Q: The target is ribonuclease VapC from Thermoprotei: MKVLVDTNVIIFDLIEDSQFHREAEELLDTADTWVIPSIVIHELVWFLRANNIEDLEHVSAYLEDPKAEVVCDDYEVIRKTFEIMTRERLSLSRYNDVVILAHAILKRLPLATFDKRLSSLAKKYGITSV

The starting nanobody, numbered sequentially along its chain, is: QWQLVESGGGLVQAGGSLRLSCTASGFSISFYIMGWYRQTAGNEREWVAFIDRDGETYYADSVKGRFTISRDNAKNTVYLQMNSLKPEDTAVYYCAASILFDGFRDPRQYLYWGQGTPVTVSS

A: All structures and binding effects discussed here are computed, not measured.

Q: The binder's R108, in CDR3, lies against target Q19 and F20 and forms a salt bridge with E23. Would binding suffer with R108N?

A: No, it is predicted to hold about steady. N108 only grazes target Q19, and binder L111 loses contact with target F12, so these contacts seem to count for little here. The starting design remains the parent.

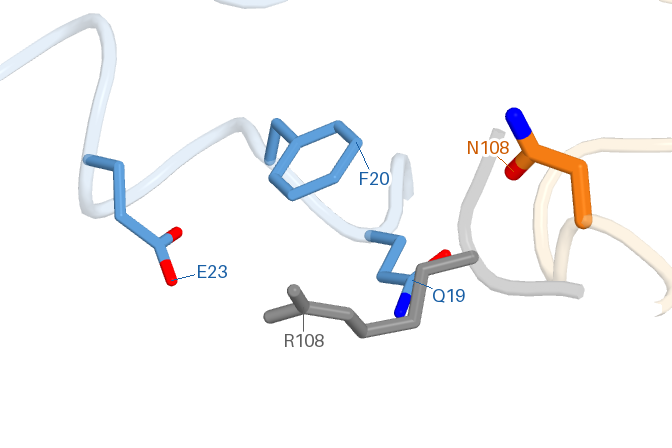
R108N beside target Q19, F20 and E23, with the old side chain gray, the new one orange and target residues blue. In every panel, a dashed line is a polar contact in that particular model; the text follows the consensus of the predictions, so the two can differ.

Q: Binder S30, in CDR1, just brushes target W46. Does S30D strengthen or weaken the complex?

A: It strengthens the modelled complex. D30 forms a salt bridge with target R49, which probably outweighs the contacts lost by binder R53 with target W46 and by binder R108 with target F20 and E23. This variant becomes the parent.

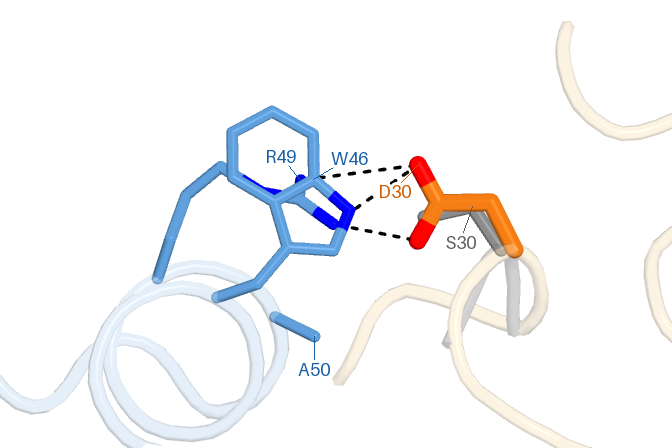
S30D with target W46, R49 and A50.

Q: In CDR3, Q109 makes a backbone hydrogen bond to target Q19 and rests on F20, while binder L111 meets target F12 and I15. Which binds more tightly, the parent or a variant with Q109G and L111F?

A: The variant is predicted to, and both mutations are kept. G109 only skims target Q19 and F20, but F111 reaches target I11, F12, I15, S18 and F47. Binder D30 gains a hydrogen bond to target W46, and binder R53 engages target E43 and W46. The larger ring plausibly fills a hydrophobic patch better, though neither mutation is tested alone.

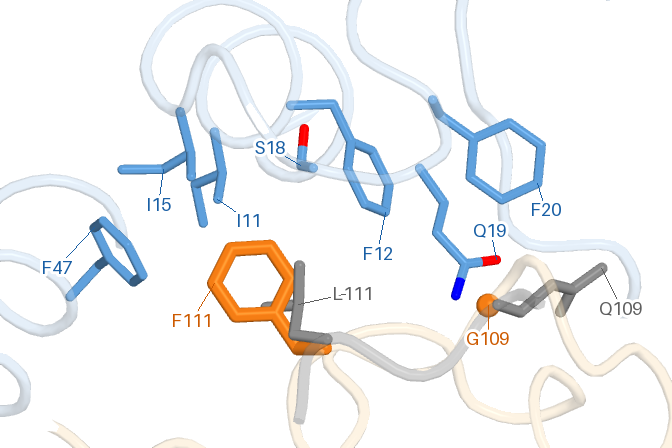
Q109G and L111F with target I11, F12, I15, S18, Q19, F20 and F47.

Q: F101, in CDR3, leans on target R117. Is F101R an improvement or a regression?

A: A predicted regression, so F101 stays. R101 gives up that packing and hardly reaches target D115. Binder Y58 and D102 gain hydrogen bonds to target R117, but D102 nears the like-charged target D115, and binder D106 loses its salt bridge to target K116. An aromatic face probably suits the target's arginine better than another positive charge does.

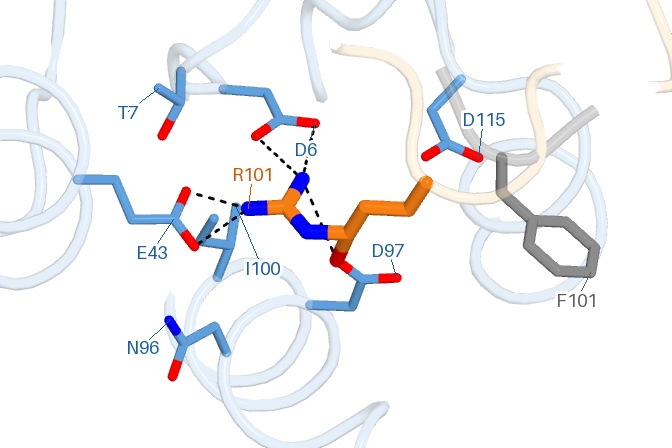
F101R with target residues including E43, N96, D97 and D115.

Q: P107, also in CDR3, has only glancing contact with target Q19. Does P107G leave binding unchanged?

A: No, predicted binding goes up, making this the parent. G107 has no stable contact with the target, while binder D102 gains a hydrogen bond to the backbone of target R117, despite approaching the acidic D115. Removing proline's constraint may let the loop settle better.

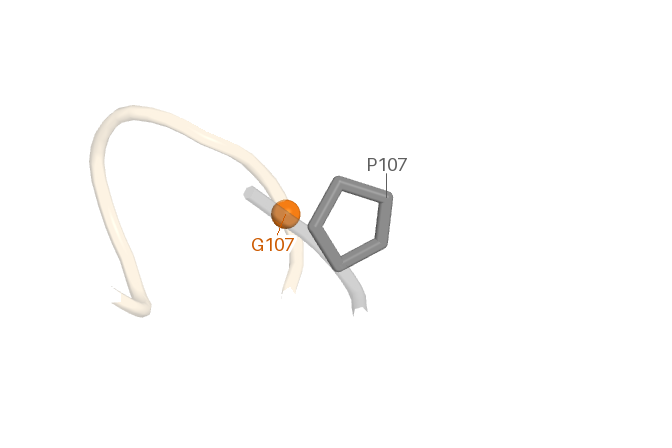
P107G, with no target residue near enough to draw.

Q: Y32, in CDR1, packs against target N51 and hydrogen bonds to it. Does Y32L improve complementarity?

A: No, predicted binding worsens greatly, and Y32 is retained. The variant cannot be placed reliably on the target, so its contacts are unknown. Leucine lacks both the ring and the hydroxyl, which presumably suit the target's amide.

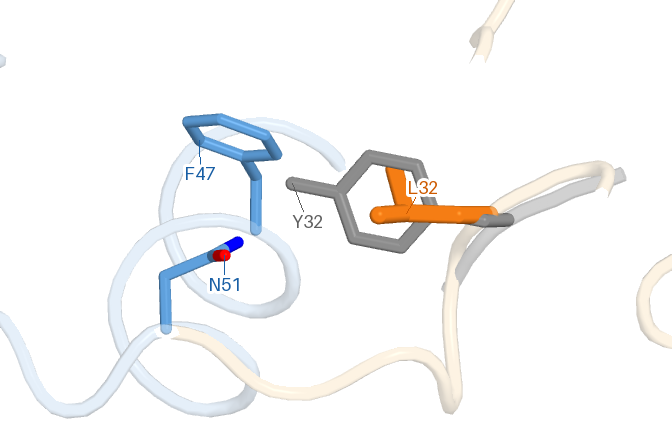
Y32L with target F47 and N51.

Q: The parent's G107 makes no lasting contact with the target. Would binding suffer with G107R?

A: No, it is expected to improve, and R107 is carried forward. It merely grazes target Q19, while binder F31 loses contact with target A50 and binder D102 loses its bond to the backbone of target R117. These contacts do not explain the gain.

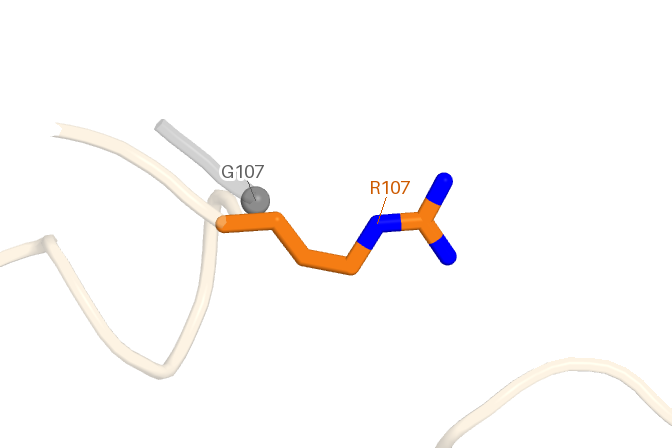
G107R, with no target residue within drawing distance.

Q: F27, in CDR1, lightly touches target A50, N51 and N52, and Y58, in CDR2, brushes target R117. Do F27G and Y58W together strengthen or weaken the complex?

A: They weaken it in the prediction, and neither is kept. G27 still skims target A50 and N52, and W58 skims target R117. Binder W2 picks up contacts with target A50 and N51, but binder D52 and E56 lose their hydrogen bonds to the target's S91 and S93 patch. That loss may be the cost, though it cannot be assigned to either mutation.

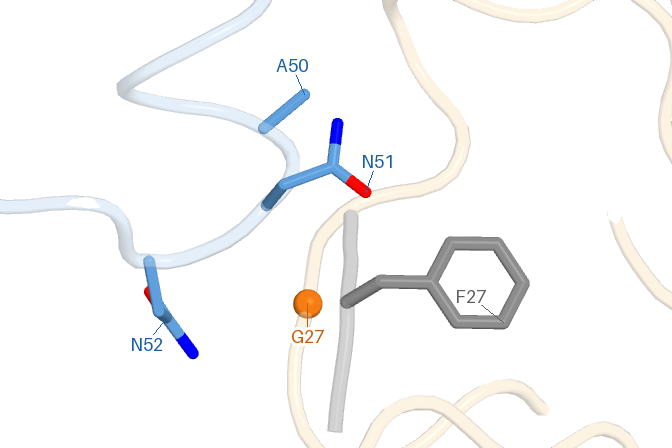
F27G with target A50, N51 and N52.

Q: Binder D52, in CDR2, hydrogen bonds to target S93. Which binds more tightly, the D52K variant or the parent?

A: The parent, by a wide predicted margin, so it stays. No dependable binding arrangement emerges for the variant. Lysine cannot accept a hydrogen bond as aspartate does, and its charge may be unwelcome near target R94 and R117.

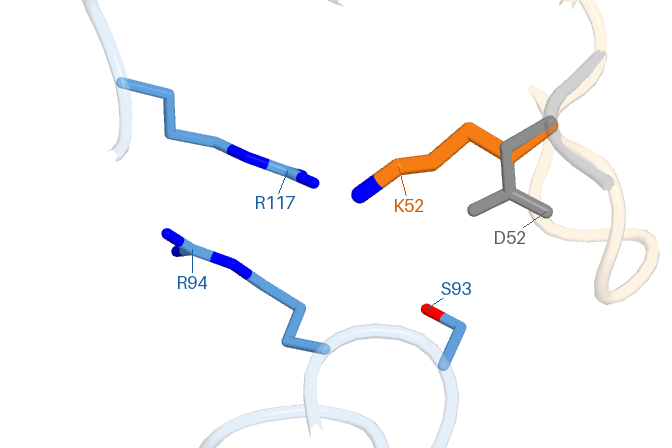
D52K laid onto the parent's pose, with target S93, R94 and R117.

Q: Y110, in CDR3, scarcely reaches target Q19. Is Y110T an improvement or a regression?

A: A regression in computed binding, and it is dropped. T110 touches target Q19 just as lightly. Binder F31 regains target A50, but binder D52 and E56 lose their bonds to target S93. The tyrosine may therefore help indirectly, by supporting the shape of the loops.

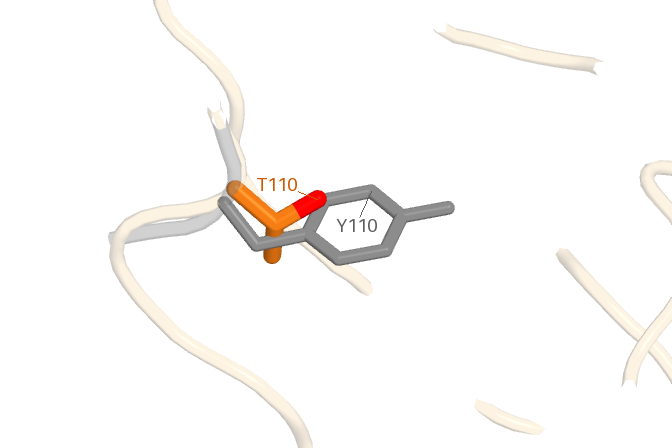
Y110T, with no target residue close enough to show.

Q: Binder F27 has only marginal contact with target A50, N51 and N52. Does F27R leave binding unchanged?

A: No, predicted binding falls sharply, so F27 stays. R27 packs against and hydrogen bonds to target N51, and binder D102 bonds to the backbone of target K116. However, binder D52 loses target S93, and binder F111 loses target I11 and F47. Together with the variant containing F27G, this suggests that the phenylalanine helps position CDR1.

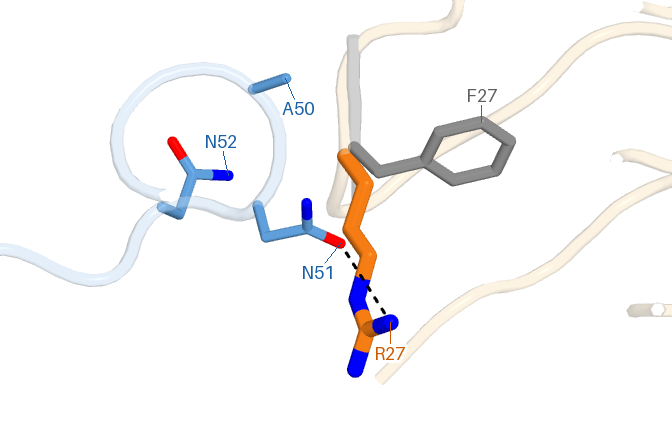
F27R with target A50, N51 and N52.

Q: Binder F101 rests against the positively charged target R117. Does F101D improve complementarity?

A: No, modelled binding worsens, and the parent stands. D101 does form a salt bridge with target R117, and binder D102 bonds to the backbone of target K116. But D101 also lies close to target D115, and that repulsion, with the loss of the ring, probably outweighs the new pairing.

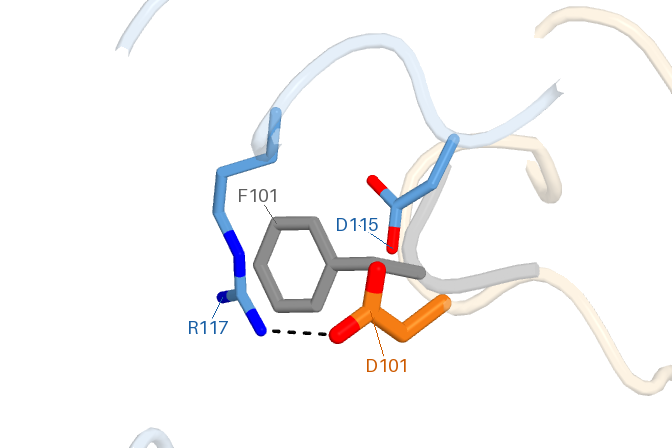
F101D with target D115 and R117.

Q: If F101L put a leucine in place of that ring beside target R117, would binding suffer?

A: Yes, it is predicted to suffer badly, and the mutation is set aside. L101 still contacts target R117, and the only loss is binder D30's packing against target W46, which hardly explains so large a drop. Since arginine, aspartate and leucine all fall short, a flat aromatic face against the target's guanidinium group may be what matters.

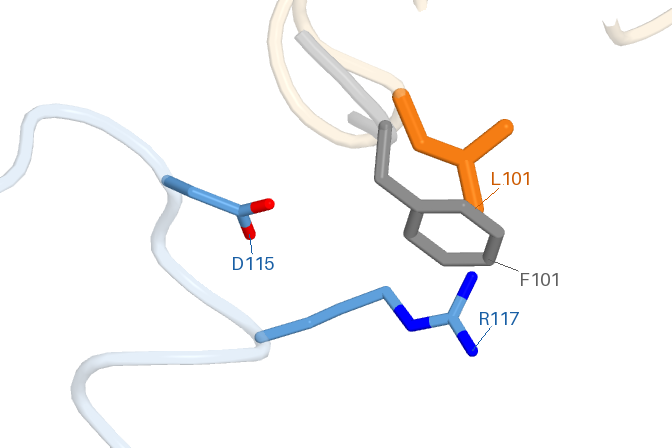
F101L with target D115 and R117.

Q: F31, in CDR1, nestles among target I11, W46 and F47. Does F31L strengthen or weaken the complex?

A: It greatly weakens the predicted complex, so F31 remains. The variant's placement is too uncertain to read contacts from. A smaller, branched side chain probably cannot match the ring's fit against this largely aromatic patch.

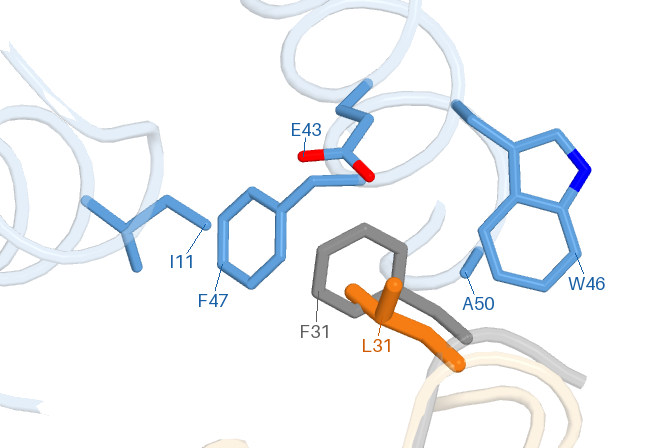
F31L with target I11, E43, W46, F47 and A50.

Q: In the parent, D30 lies against target W46 and hydrogen bonds to it. Which binds more tightly, the D30Y variant or the parent?

A: The parent is predicted to bind far more tightly and is kept. Y30 covers target W46 and A50 and bonds to the A50 backbone, while binder F31 gains target A50 and binder D102 bonds to the backbone of target K116. Yet the hydrogen bond to W46 goes, as do binder R53's contact with it and binder D52's bond to target S93. The bulky ring may unsettle a fit that the short acid allows.

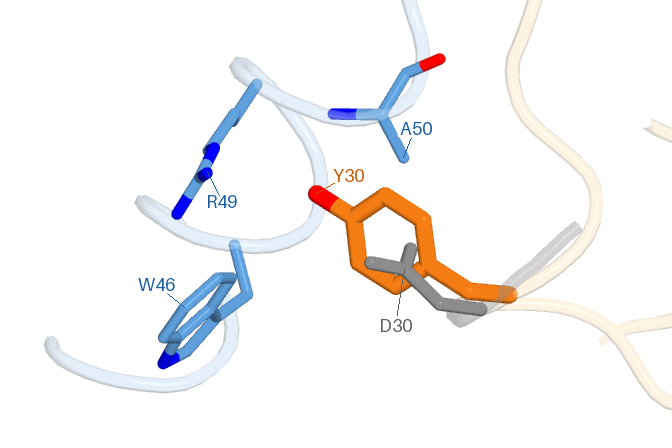
D30Y with target W46, R49 and A50.

Q: Binder D30 holds target W46, and binder G109 makes a backbone hydrogen bond to target Q19. Is D30I with G109S an improvement or a regression?

A: A large predicted regression, so neither is adopted. I30 finds no stable contact, and S109 only brushes target F20. Binder F31 gains target A50, but binder D52, R53 and E56 lose contacts with target S93, W46 and S91, respectively. Lost hydrogen bonds at both mutated sites could contribute, and their shares cannot be separated.

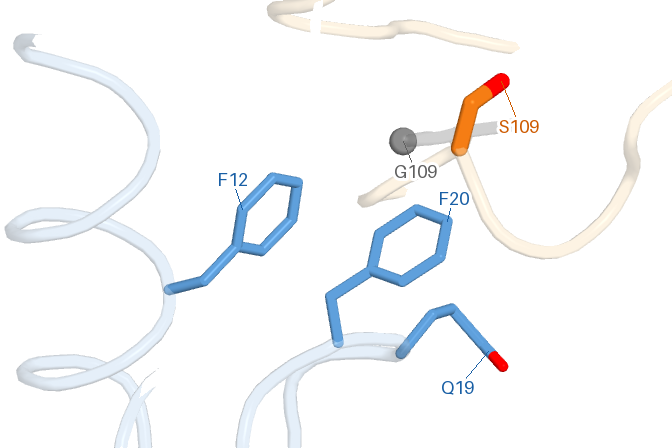
G109S with target F12, Q19 and F20.

Q: Binder D52 bonds to target S93, and binder F101 sits against target R117. Does combining D52E and F101L leave binding unchanged?

A: No, computed binding drops steeply, and the parent is retained. E52 trades target S93 for a salt bridge with target R117, which L101 still touches. Binder F31 gains target A50, and binder D102 bonds to the backbone of target K116. F101L alone already does much worse, so it may account for the drop; D52E does not rescue it.

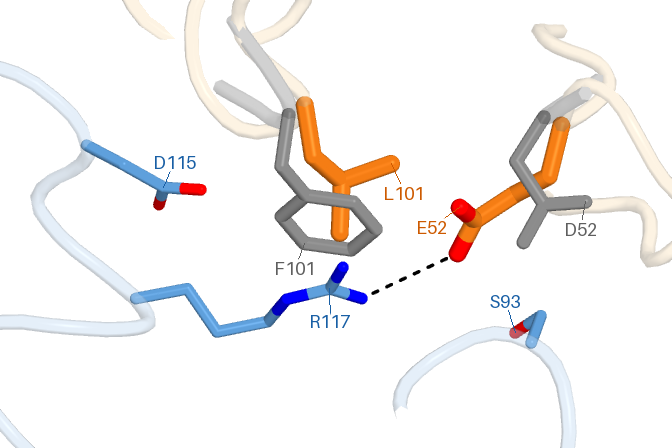
D52E and F101L with target S93, D115 and R117.

Q: Which design comes out best overall?

A: The one carrying S30D, P107R (by way of glycine), Q109G and L111F. It is predicted to bind far better than the start, with a confidently modelled interface. Its sequence is: QWQLVESGGGLVQAGGSLRLSCTASGFSIDFYIMGWYRQTAGNEREWVAFIDRDGETYYADSVKGRFTISRDNAKNTVYLQMNSLKPEDTAVYYCAASILFDGFRDRRGYFYWGQGTPVTVSS

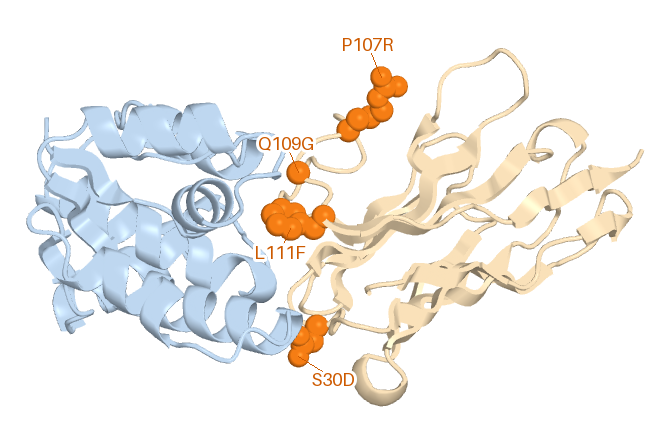
The whole final complex, with the target pale blue, the binder pale orange and side chains that differ from the start as orange spheres.

Q: What does this target want from a binder?

A: The predictions favor a hydrophobic center, where binder F31, I99, L100 and F111 cover target I11, F12, I15, W46, F47 and F114. They favor aromatic side chains at binder positions 31, 32 and 101, with Y32 meeting target N51 and F101 meeting target R117. Leucine is a poor substitute at all three. Binder F111 and G109 are supported only as a pair, and I99 and L100 only by their contacts.

Around that center, they favor short acids: binder D30 near target W46 and R49, and binder D52 at target S93, whose hydrogen bond disappears in several weaker variants. At binder position 107, glycine does better than proline and arginine better still, for reasons the contacts leave unclear.

They disfavor a bulky ring at binder position 30, lysine at 52 and either charge at 101. They also favor keeping binder F27 and Y110, which hardly touch the target, and avoiding new hydrogen bonds or salt bridges that come at the price of existing aromatic packing.